Mutations in a minibinder against a DUF5666 domain-containing protein

The starting design is a 73-residue minibinder with an N-terminal loop and two helices, modelled against a DUF5666 domain-containing protein from Alphaproteobacteria.

Target sequence: MENTMNNVQFTRRAAIGAASAALLASTTAFAHHGWAWTEDETYQLTGAIEDIYLGNPHARLKIKAADGVWDVDLAPPARTLRAGFDESAAKVGDAVTATGNRSRDHGQRVMKAVTIEVNGKRYDVYPDRVRPS

Starting design: QNPLAMLEGMSPEEQIRAMREMAREQEENDRENMRQLMGMFRKALRSGDKRRAARILRMMMDAMAFMARMAAQ

Predicted starting complex, target first:
């Protein structure tokens, strides 16, 4: 039974699909590491924590605010832990204020946090970017 | 946010070059994160804070697994 032509086409399409998926995953990770995608103006978001992710490539909170659920990027695990923000800092349901810079694309509820305030504590995730009030 | 938007208007060769640069930046960030975790781990060990040291070691293992998964793609 000979299926050489079908196997070649299947293998090529599978390889293209796998490469595309890997590229999209890599591009998504890169898009959230710098600050270039954010506005320069300080943005403050208040809401309730819906999800806490403290892993790679960087930590992220989901915060339910009045206008919807926001993705709030923190830092890679080492920097986030150095700021003191770990599993004991907060839990789902906690009231939280994130201060930082939102996406230039206002069709998305996404921001990068410079500080997080929760349970009476302030966490300076990017201390060099904290602005005097 | 559409991560492919930053590639719009590029030739295929320019897109490949941009994606390679993005991958290099990610690798550099991953190595810096690991270096920082190792420093924090050593500090926790020196201070005798075993609970913190164990937490950081787990974070290092998670970071290594993530980097290995990325390298296999």
């Amino acid at each position: 039974m000979e299926n050489t032509m079908n196997n070649v086409q299947f293998t090529r399409r599978a390889a293209i699909g796998a490469a595309s998926a890997a590229l999209l995953a890599s591009t998504t990770a890169f898009a959230h590491h710098g600050w270039a995608w954010t506005e320069d103006e300080t943005y403050q978001l208040t809401g309730a924590i819906e999800d806490i992710y403290l892993g790679n490539p960087h930590a992220r909170l989901k915060i339910k605010a009045a206008d919807g659920v926001w993705d709030v990027d923190l830092a890679p695990p080492a920097r986030t832990l150095r700021a003191g923000f770990d599993e004991s800092a907060a839990k789902v349901g906690d009231a939280v204020t994130a201060t930082g810079n939102r996406s230039r694309d206002h069709g998305q509820r996404v921001m990068k946090a410079v500080t997080i305030e929760v349970n009476g504590k302030r966490y300076d995730v990017y201390p060099d970017r904290v602005r005097p009030s | 946010q559409n991560p492919l938007a930053m590639l719009e208007g590029m030739s295929p060769e320019e897109q490949i070059r941009a994606m390679r640069e993005m991958a290099r930046e990610q690798e550099e960030n991953d190595r810096e994160n690991m270096r920082q975790l190792m420093g924090m781990f050593r500090k926790a060990l020196r201070s005798g804070d075993k609970r913190r040291a164990a937490r950081i070691l787990r974070m290092m293992m998670d970071a290594m697994a993530f980097m290995a998964r990325m390298a296999a793609q």

The binder's loop reaches target Thr27, Trp37 and Gln108. Its first helix runs past target Leu23, Phe30 and His33 to the stretch from Pro76 to Arg82. Its second helix meets target Asn56, Pro57, Pro77 and Leu81, and forms salt bridges to target Asp86 and Glu87.

All structures and binding outcomes here come from computation, not experiment. Each variant carries mutations in the binder and is compared with its parent, the best design up to that point.

(1) With glutamate 21 to glutamine and phenylalanine 66 to tyrosine installed, the design is predicted to be a superior binder. Position 21 makes no steady target contact in either form. Binder Tyr66, on the second helix, lies against target Asn56 and Pro57 just as phenylalanine did. Its hydroxyl may suit this partly polar site, but the contacts do not show which mutation helps. This variant becomes the parent.

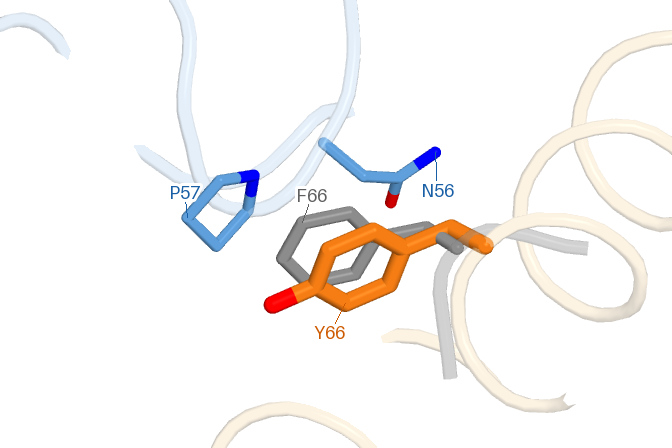
Phenylalanine 66 to tyrosine beside target Asn56 and Pro57, with the parent laid onto the new pose, the old side chain gray, the new one orange and target residues blue. Each close-up shows one of several predicted models, with close polar atoms joined by dashes; the discussion ignores those that don't recur across predictions.

(2) With glutamate 27 to glycine and alanine 71 to asparagine, predicted binding weakens. Neither position holds the target before or after. The binder shifts, bringing its Met22 against target Thr27 and its Glu25 against target Phe30. Both replacements favor helices less than the originals, which may explain the loss. The parent stays.

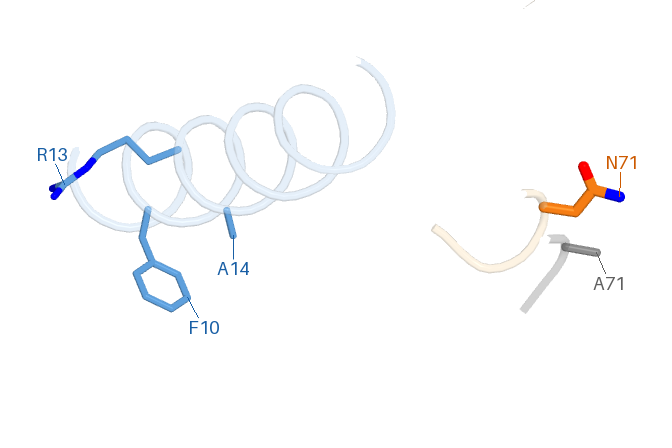
Alanine 71 to asparagine, with target Phe10, Arg13 and Ala14.

(3) Due to arginine 31 to lysine, arginine 58 to methionine and methionine 70 to tyrosine, the modelled interaction is severely undermined. The variant cannot be placed reliably on the target and is dropped. None of these helical positions has a steady target contact in the parent, so the contacts offer no explanation.

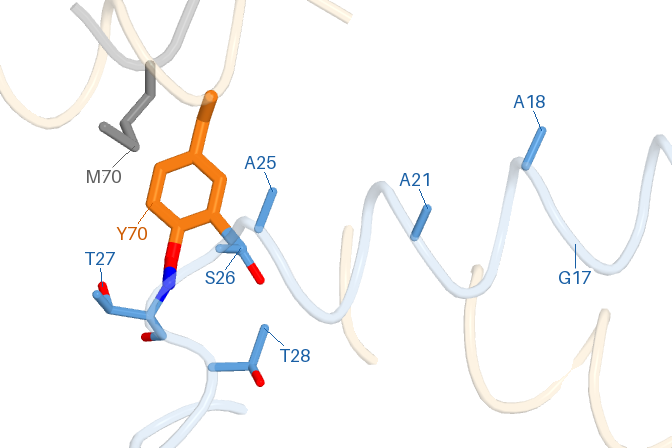
Methionine 70 to tyrosine, with target residues including Ala21, Ser26 and Thr27.

(4) For alanine 5 to isoleucine, asparagine 33 to methionine and methionine 70 to isoleucine, the computed outcome is strongly negative, with no dependable binding position. Of these, only binder Asn33 engages the target in the parent, resting on Pro76 and hydrogen bonding to the Ala78 backbone. Methionine cannot make that bond, a plausible contributor to the loss. The parent is kept.

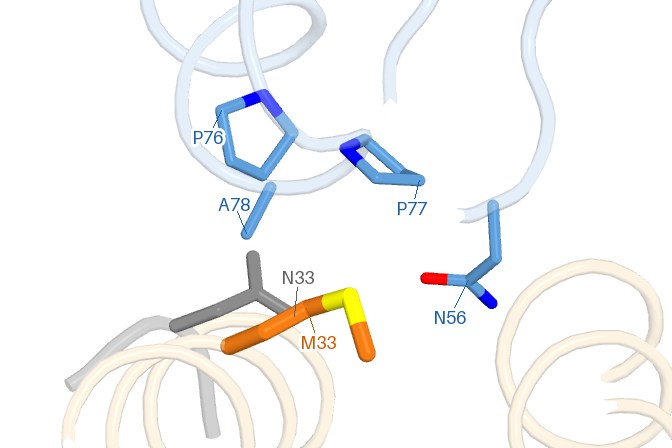
Asparagine 33 to methionine, with target Asn56, Pro76, Pro77 and Ala78.

(5) Glutamate 25 to arginine, alanine 63 to glutamine and methionine 70 to glutamine are expected to weaken the complex greatly. Binder position 25 trades a hydrogen bond to target His33 for contact with target Phe30, while the glutamines bond to target Asn56 and Ser26. The binder moves, and its Asn33 loses the bond to target Ala78. The new contacts apparently fail to compensate, and the variant is discarded.

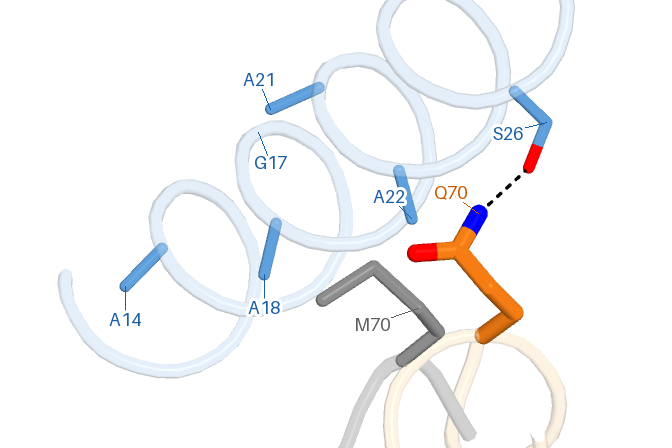
Methionine 70 to glutamine, with target residues including Ala18, Ala22 and Ser26.

(6) Judged against the parent, leucine 4 to alanine, arginine 31 to isoleucine and alanine 71 to arginine confer essentially no change in predicted binding. The binder shifts and its position 4 gives up a faint contact with target Thr27, while positions 31 and 71 stay off the interface. These side chains seem to contribute little, and the parent remains.

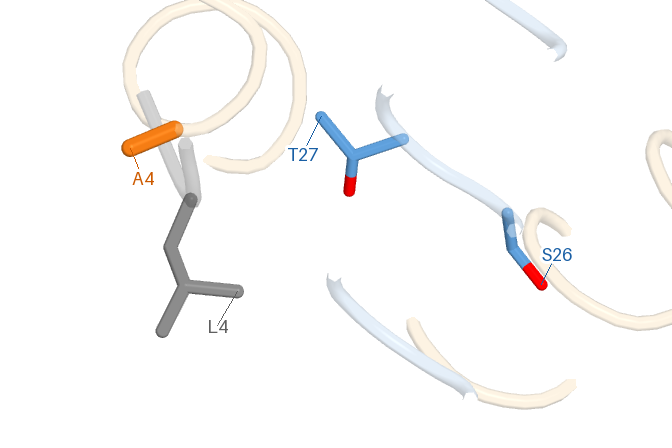
Leucine 4 to alanine, with target Ser26 and Thr27.

(7) With proline 3 to lysine, methionine 6 to phenylalanine and arginine 31 to glutamate installed, the design is predicted to be a far inferior binder. Binder Lys3 leaves target Thr27 for Trp37 and a salt bridge with Asp73. Binder Phe6 leaves target Phe30 for Ala36, Trp37 and Arg104, and position 31 remains unengaged. In the shifted complex, binder Gln36 loses its bond to target Arg82 and binder Met40 leaves target Ala78. The loop's gains seem to come at the first helix's expense, and the parent stands.

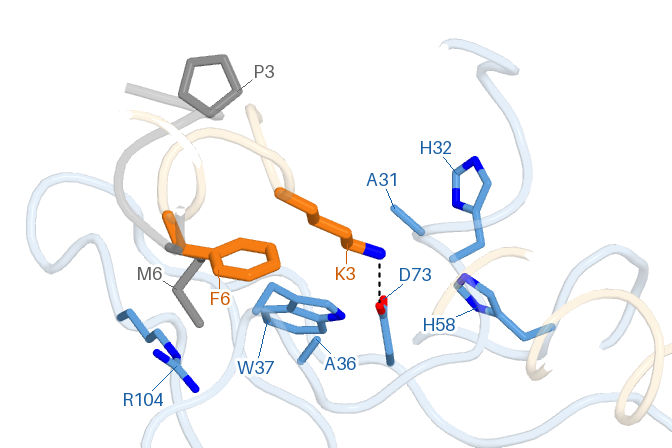
Proline 3 to lysine and methionine 6 to phenylalanine near target Trp37, Asp73 and Arg104, with the parent laid onto the new pose.

(8) With leucine 7 to threonine, methionine 64 to valine and alanine 71 to proline, modelled binding weakens. The binder repositions, although none of these residues contacts the target steadily in either design. Valine and proline may disturb the second helix, an indirect effect that the contacts cannot confirm. The mutations are not kept.

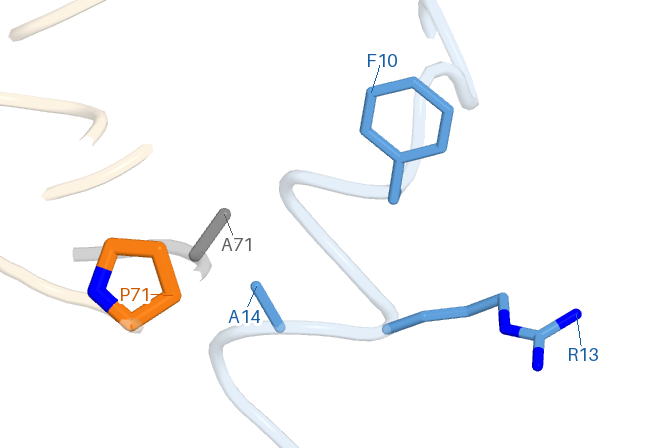
Alanine 71 to proline, with target Phe10, Arg13 and Ala14.

(9) Due to isoleucine 56 to phenylalanine, alanine 63 to glycine and alanine 68 to serine, the predicted interaction is badly undermined, and its geometry becomes uncertain. In the parent, binder Ile56 grazes target Leu81, binder Ala63 grazes target Asn56, and position 68 makes no steady contact. A bulky ring could crowd the site, and glycine could loosen the second helix. The parent is retained.

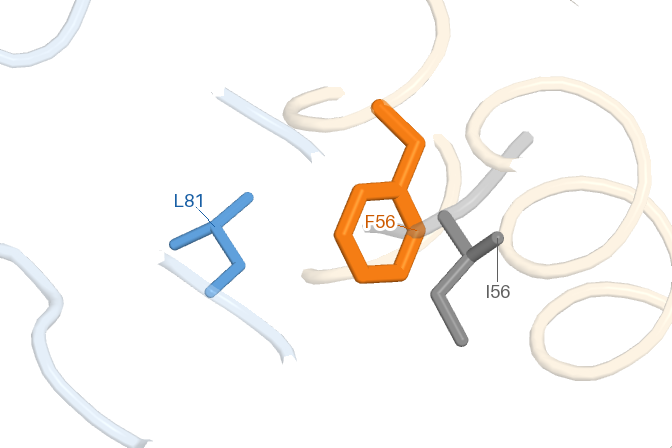
Isoleucine 56 to phenylalanine beside target Leu81.

(10) For glutamine 1 to serine, asparagine 2 to proline and alanine 5 to serine, the computed outcome is positive for binding. Binder position 1 exchanges contact with target Gln108 for a backbone hydrogen bond to target Asp73. Positions 2 and 5, previously unengaged, now join in: Pro2 rests on target Trp37 and Ser5 bonds to target Asp105. As the binder shifts, its Pro3 and Met6 also settle on that tryptophan. Consecutive prolines may stiffen the loop and present nonpolar rings to the indole, though no mutation is tested alone. This variant becomes the parent.

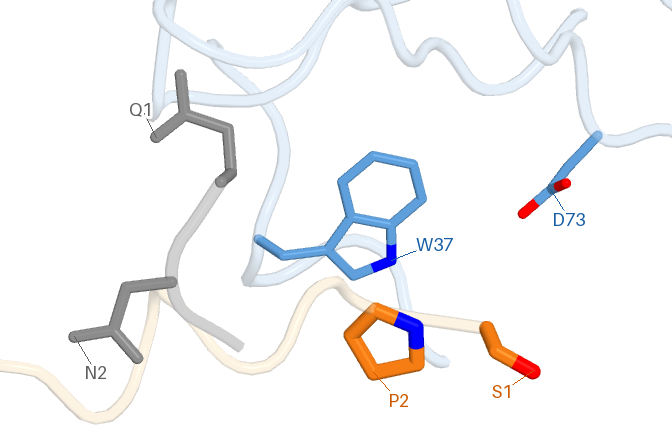
Glutamine 1 to serine and asparagine 2 to proline beside target Trp37 and Asp73, with the parent laid onto the new pose.

(11) Lysine 43 to alanine and aspartate 62 to glycine are expected to leave the complex about as strong as before. Binder position 43 stays off the interface, and position 62 brushes target Asn56 in both forms. Neither charge appears essential here, and the parent is unchanged.

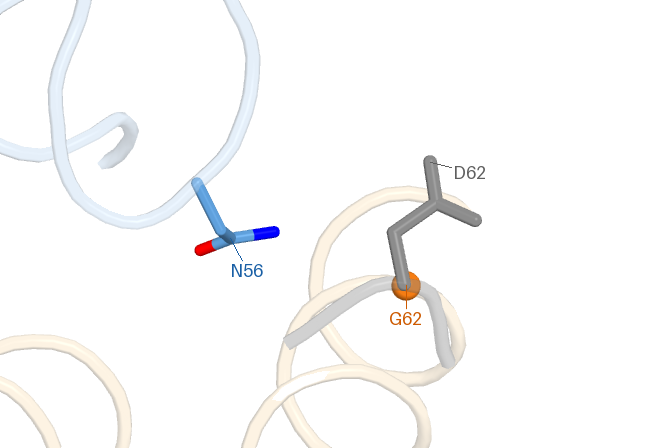
Aspartate 62 to glycine beside target Asn56.

(12) Judged against the parent, glutamine 26 to glutamate and methionine 40 to tyrosine confer diminished predicted binding. Binder position 26 swaps a marginal contact with target Pro57 for one with His33. Binder Tyr40 still meets target Ala78, Leu81 and Arg82, but the rigid ring may fit less well than flexible methionine. The binder shifts, losing the bonds from its Gln36 to target Arg82 and its Ser5 to target Asp105, and its Met6 leaves target Trp37. The variant is set aside.

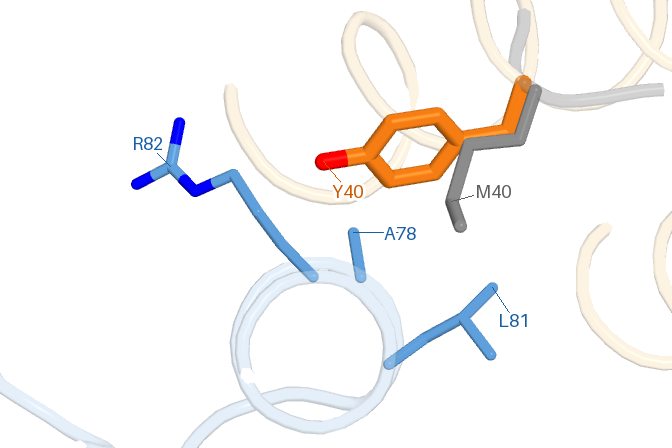
Methionine 40 to tyrosine, with target Ala78, Leu81 and Arg82.

(13) With alanine 18 to valine, asparagine 29 to threonine and methionine 59 to leucine installed, the design is predicted to be an inferior binder. Binder position 18 loses target Phe30, while Thr29 gains only a light touch on target Pro76. Binder Leu59 keeps target Pro77 but no longer reaches Leu81. Either lost nonpolar contact could contribute, and the parent stays.

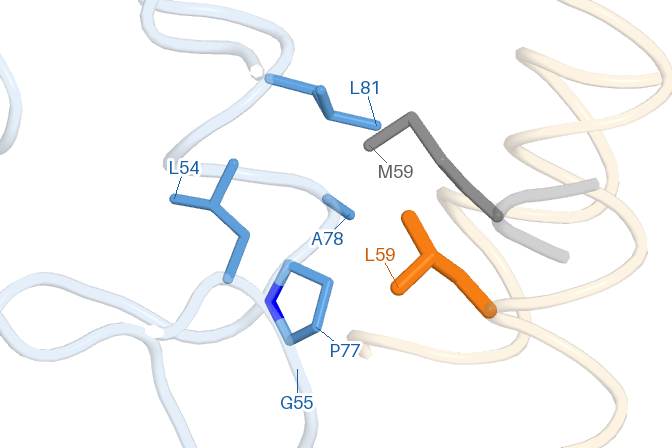
Methionine 59 to leucine, with target residues including Pro77, Ala78 and Leu81.

(14) With methionine 59 to leucine and aspartate 62 to glycine, predicted binding weakens sharply. Here binder Leu59 keeps both target Pro77 and Leu81 and adds a backbone bond to target Asn56, which position 62 still skims. However, the binder moves: its Ser1 and Ser5 lose their bonds to target Asp73 and Asp105, and its Met40 leaves target Arg82. Because the glycine is tolerated in variant 11, suspicion falls on branched leucine's fit, or on the combination. Neither mutation is kept.

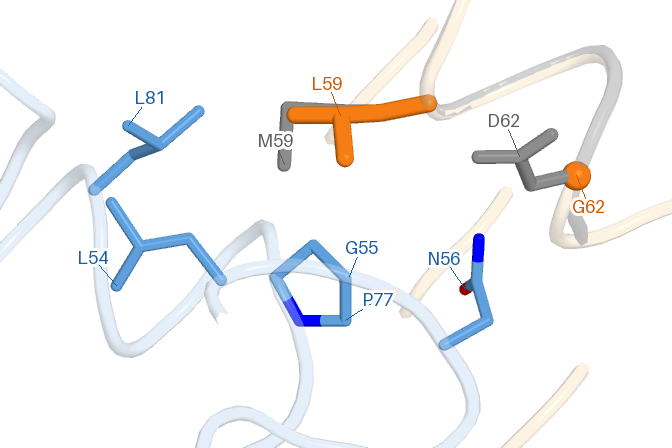
Methionine 59 to leucine and aspartate 62 to glycine near target Asn56, Pro77 and Leu81, with the parent laid onto the new pose.

(15) Due to glutamate 25 to methionine and tyrosine 66 to valine, the modelled interaction is heavily undermined, and no trustworthy arrangement emerges. In the parent, binder Glu25 lightly touches target Phe30, Ala31 and Gly34, and binder Tyr66 covers target Asn56 and Pro57. Valine is probably too small to replace the ring, although losing the glutamate may also matter. The parent remains.

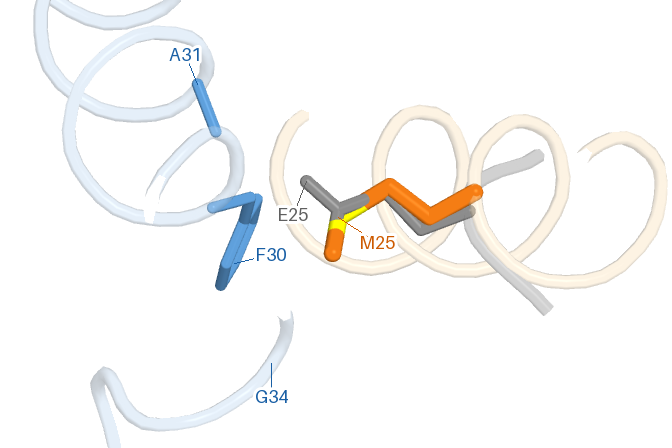
Glutamate 25 to methionine near target Phe30, Ala31 and Gly34, with the variant laid onto the parent's pose.

(16) For glutamate 25 to asparagine and isoleucine 56 to tryptophan, the computed outcome is strongly negative, and the binder's placement is unreliable. Both original residues contact the target only lightly. As in variant 9, an aromatic ring at binder position 56 may be too large beside target Leu81, but the shorter, uncharged residue at 25 cannot be ruled out. The variant is dropped.

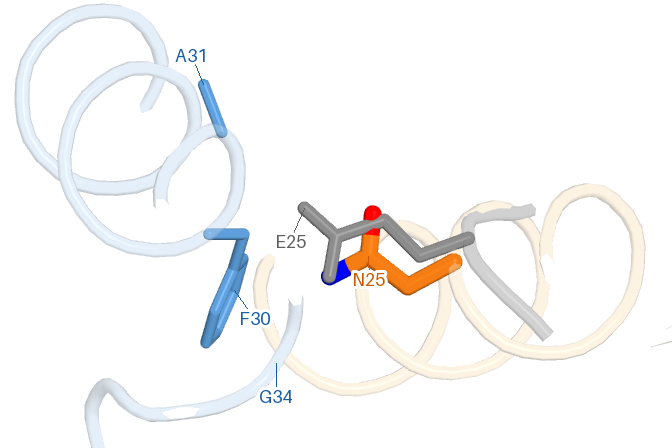
Glutamate 25 to asparagine near target Phe30, Ala31 and Gly34, with the variant laid onto the parent's pose.

(17) Serine 5 to glutamine and tyrosine 66 to histidine are expected to leave the strength of the complex roughly unchanged. Binder Gln5 bonds to target Ser103 instead of Asp105, and binder His66 keeps target Asn56 and Pro57. Binder Pro2 gains target Val110 as binder Ser1 loses its bond to target Asp73. Another polar residue and another flat ring appear to be adequate substitutes, but the parent is retained.

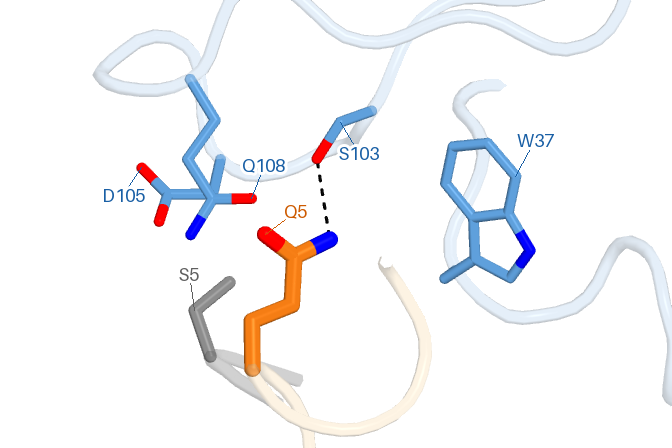
Serine 5 to glutamine, with target Trp37, Ser103, Asp105 and Gln108.

(18) Judged against the parent, serine 5 to alanine, glutamate 25 to glutamine and methionine 40 to tryptophan confer greatly diminished predicted binding. Binder Ala5 lacks the hydroxyl that bonds to target Asp105, and Gln25 makes no steady contact. Binder Trp40 keeps target Arg82 but loses Ala78 and Leu81, suggesting excess bulk. The binder shifts, its Pro3 leaves target Trp37, and its Gln36 again loses the bond to target Arg82. The parent stands.

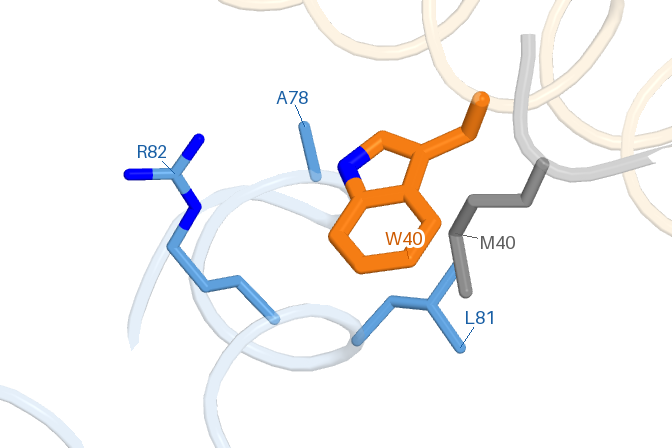
Methionine 40 to tryptophan, with target Ala78, Leu81 and Arg82.

(19) With proline 3 to arginine, methionine 59 to isoleucine and alanine 63 to isoleucine installed, the design is predicted to be a far inferior binder, with no credible position on the target. The mutations remove the proline that rests on target Trp37 and Gln108 and the methionine that spans target Pro77 and Leu81, and add bulk beside target Asn56. Any of these could contribute, and none is kept.

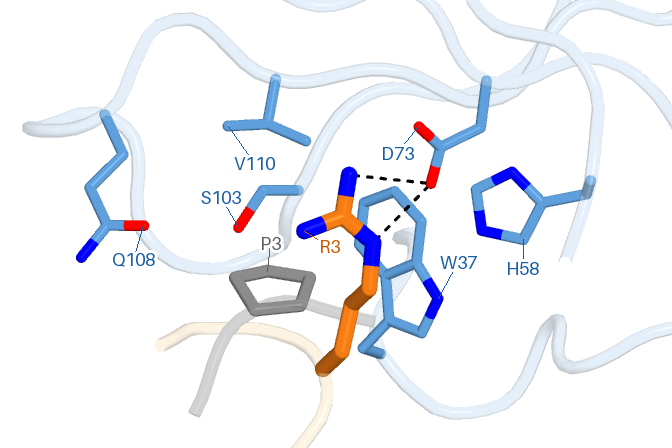
Proline 3 to arginine, with target residues including Trp37, Asp73 and Gln108.

The best design overall is variant 10, which has a confidently modelled interface and is predicted to bind far better than the starting design. It carries glutamine 1 to serine, asparagine 2 to proline, alanine 5 to serine, glutamate 21 to glutamine and phenylalanine 66 to tyrosine.

Final design: SPPLSMLEGMSPEEQIRAMRQMAREQEENDRENMRQLMGMFRKALRSGDKRRAARILRMMMDAMAYMARMAAQ

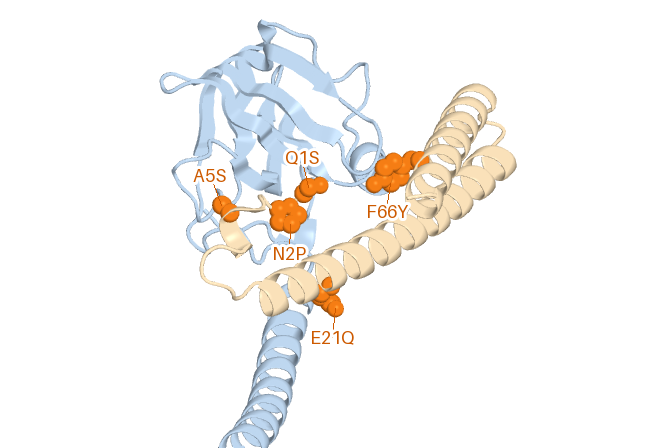
The whole final complex, with the target pale blue, the binder pale orange and side chains that differ from the start as orange spheres.

For this target, the predictions favor a binder loop that gathers Pro2, Pro3 and Met6 around target Trp37, with a polar residue at position 5 to reach target Asp105 or Ser103. On the first helix, they favor Ala18 against target Phe30, the amides of Asn33 and Gln36 bonding to the target's Ala78 backbone and Arg82, and Leu37 and flexible Met40 over target Ala78. On the second helix, they favor positively charged Arg55 paired with target Asp86, unbranched Met59 across target Pro77 and Leu81, and a flat ring such as tyrosine or histidine at position 66 against target Asn56 and Pro57.

The predictions disfavor aromatic bulk at binder positions 40 and 56, branched side chains at 59, and long basic residues at 3. Every variant that replaces binder Glu25, Ala63 or Met70 also fares much worse, although the contacts only partly explain this. Because the mutations always come in groups, these preferences are inferences. More broadly, new contacts bring no predicted benefit in the variants that break the first helix's hydrogen bonds to target Ala78 or Arg82.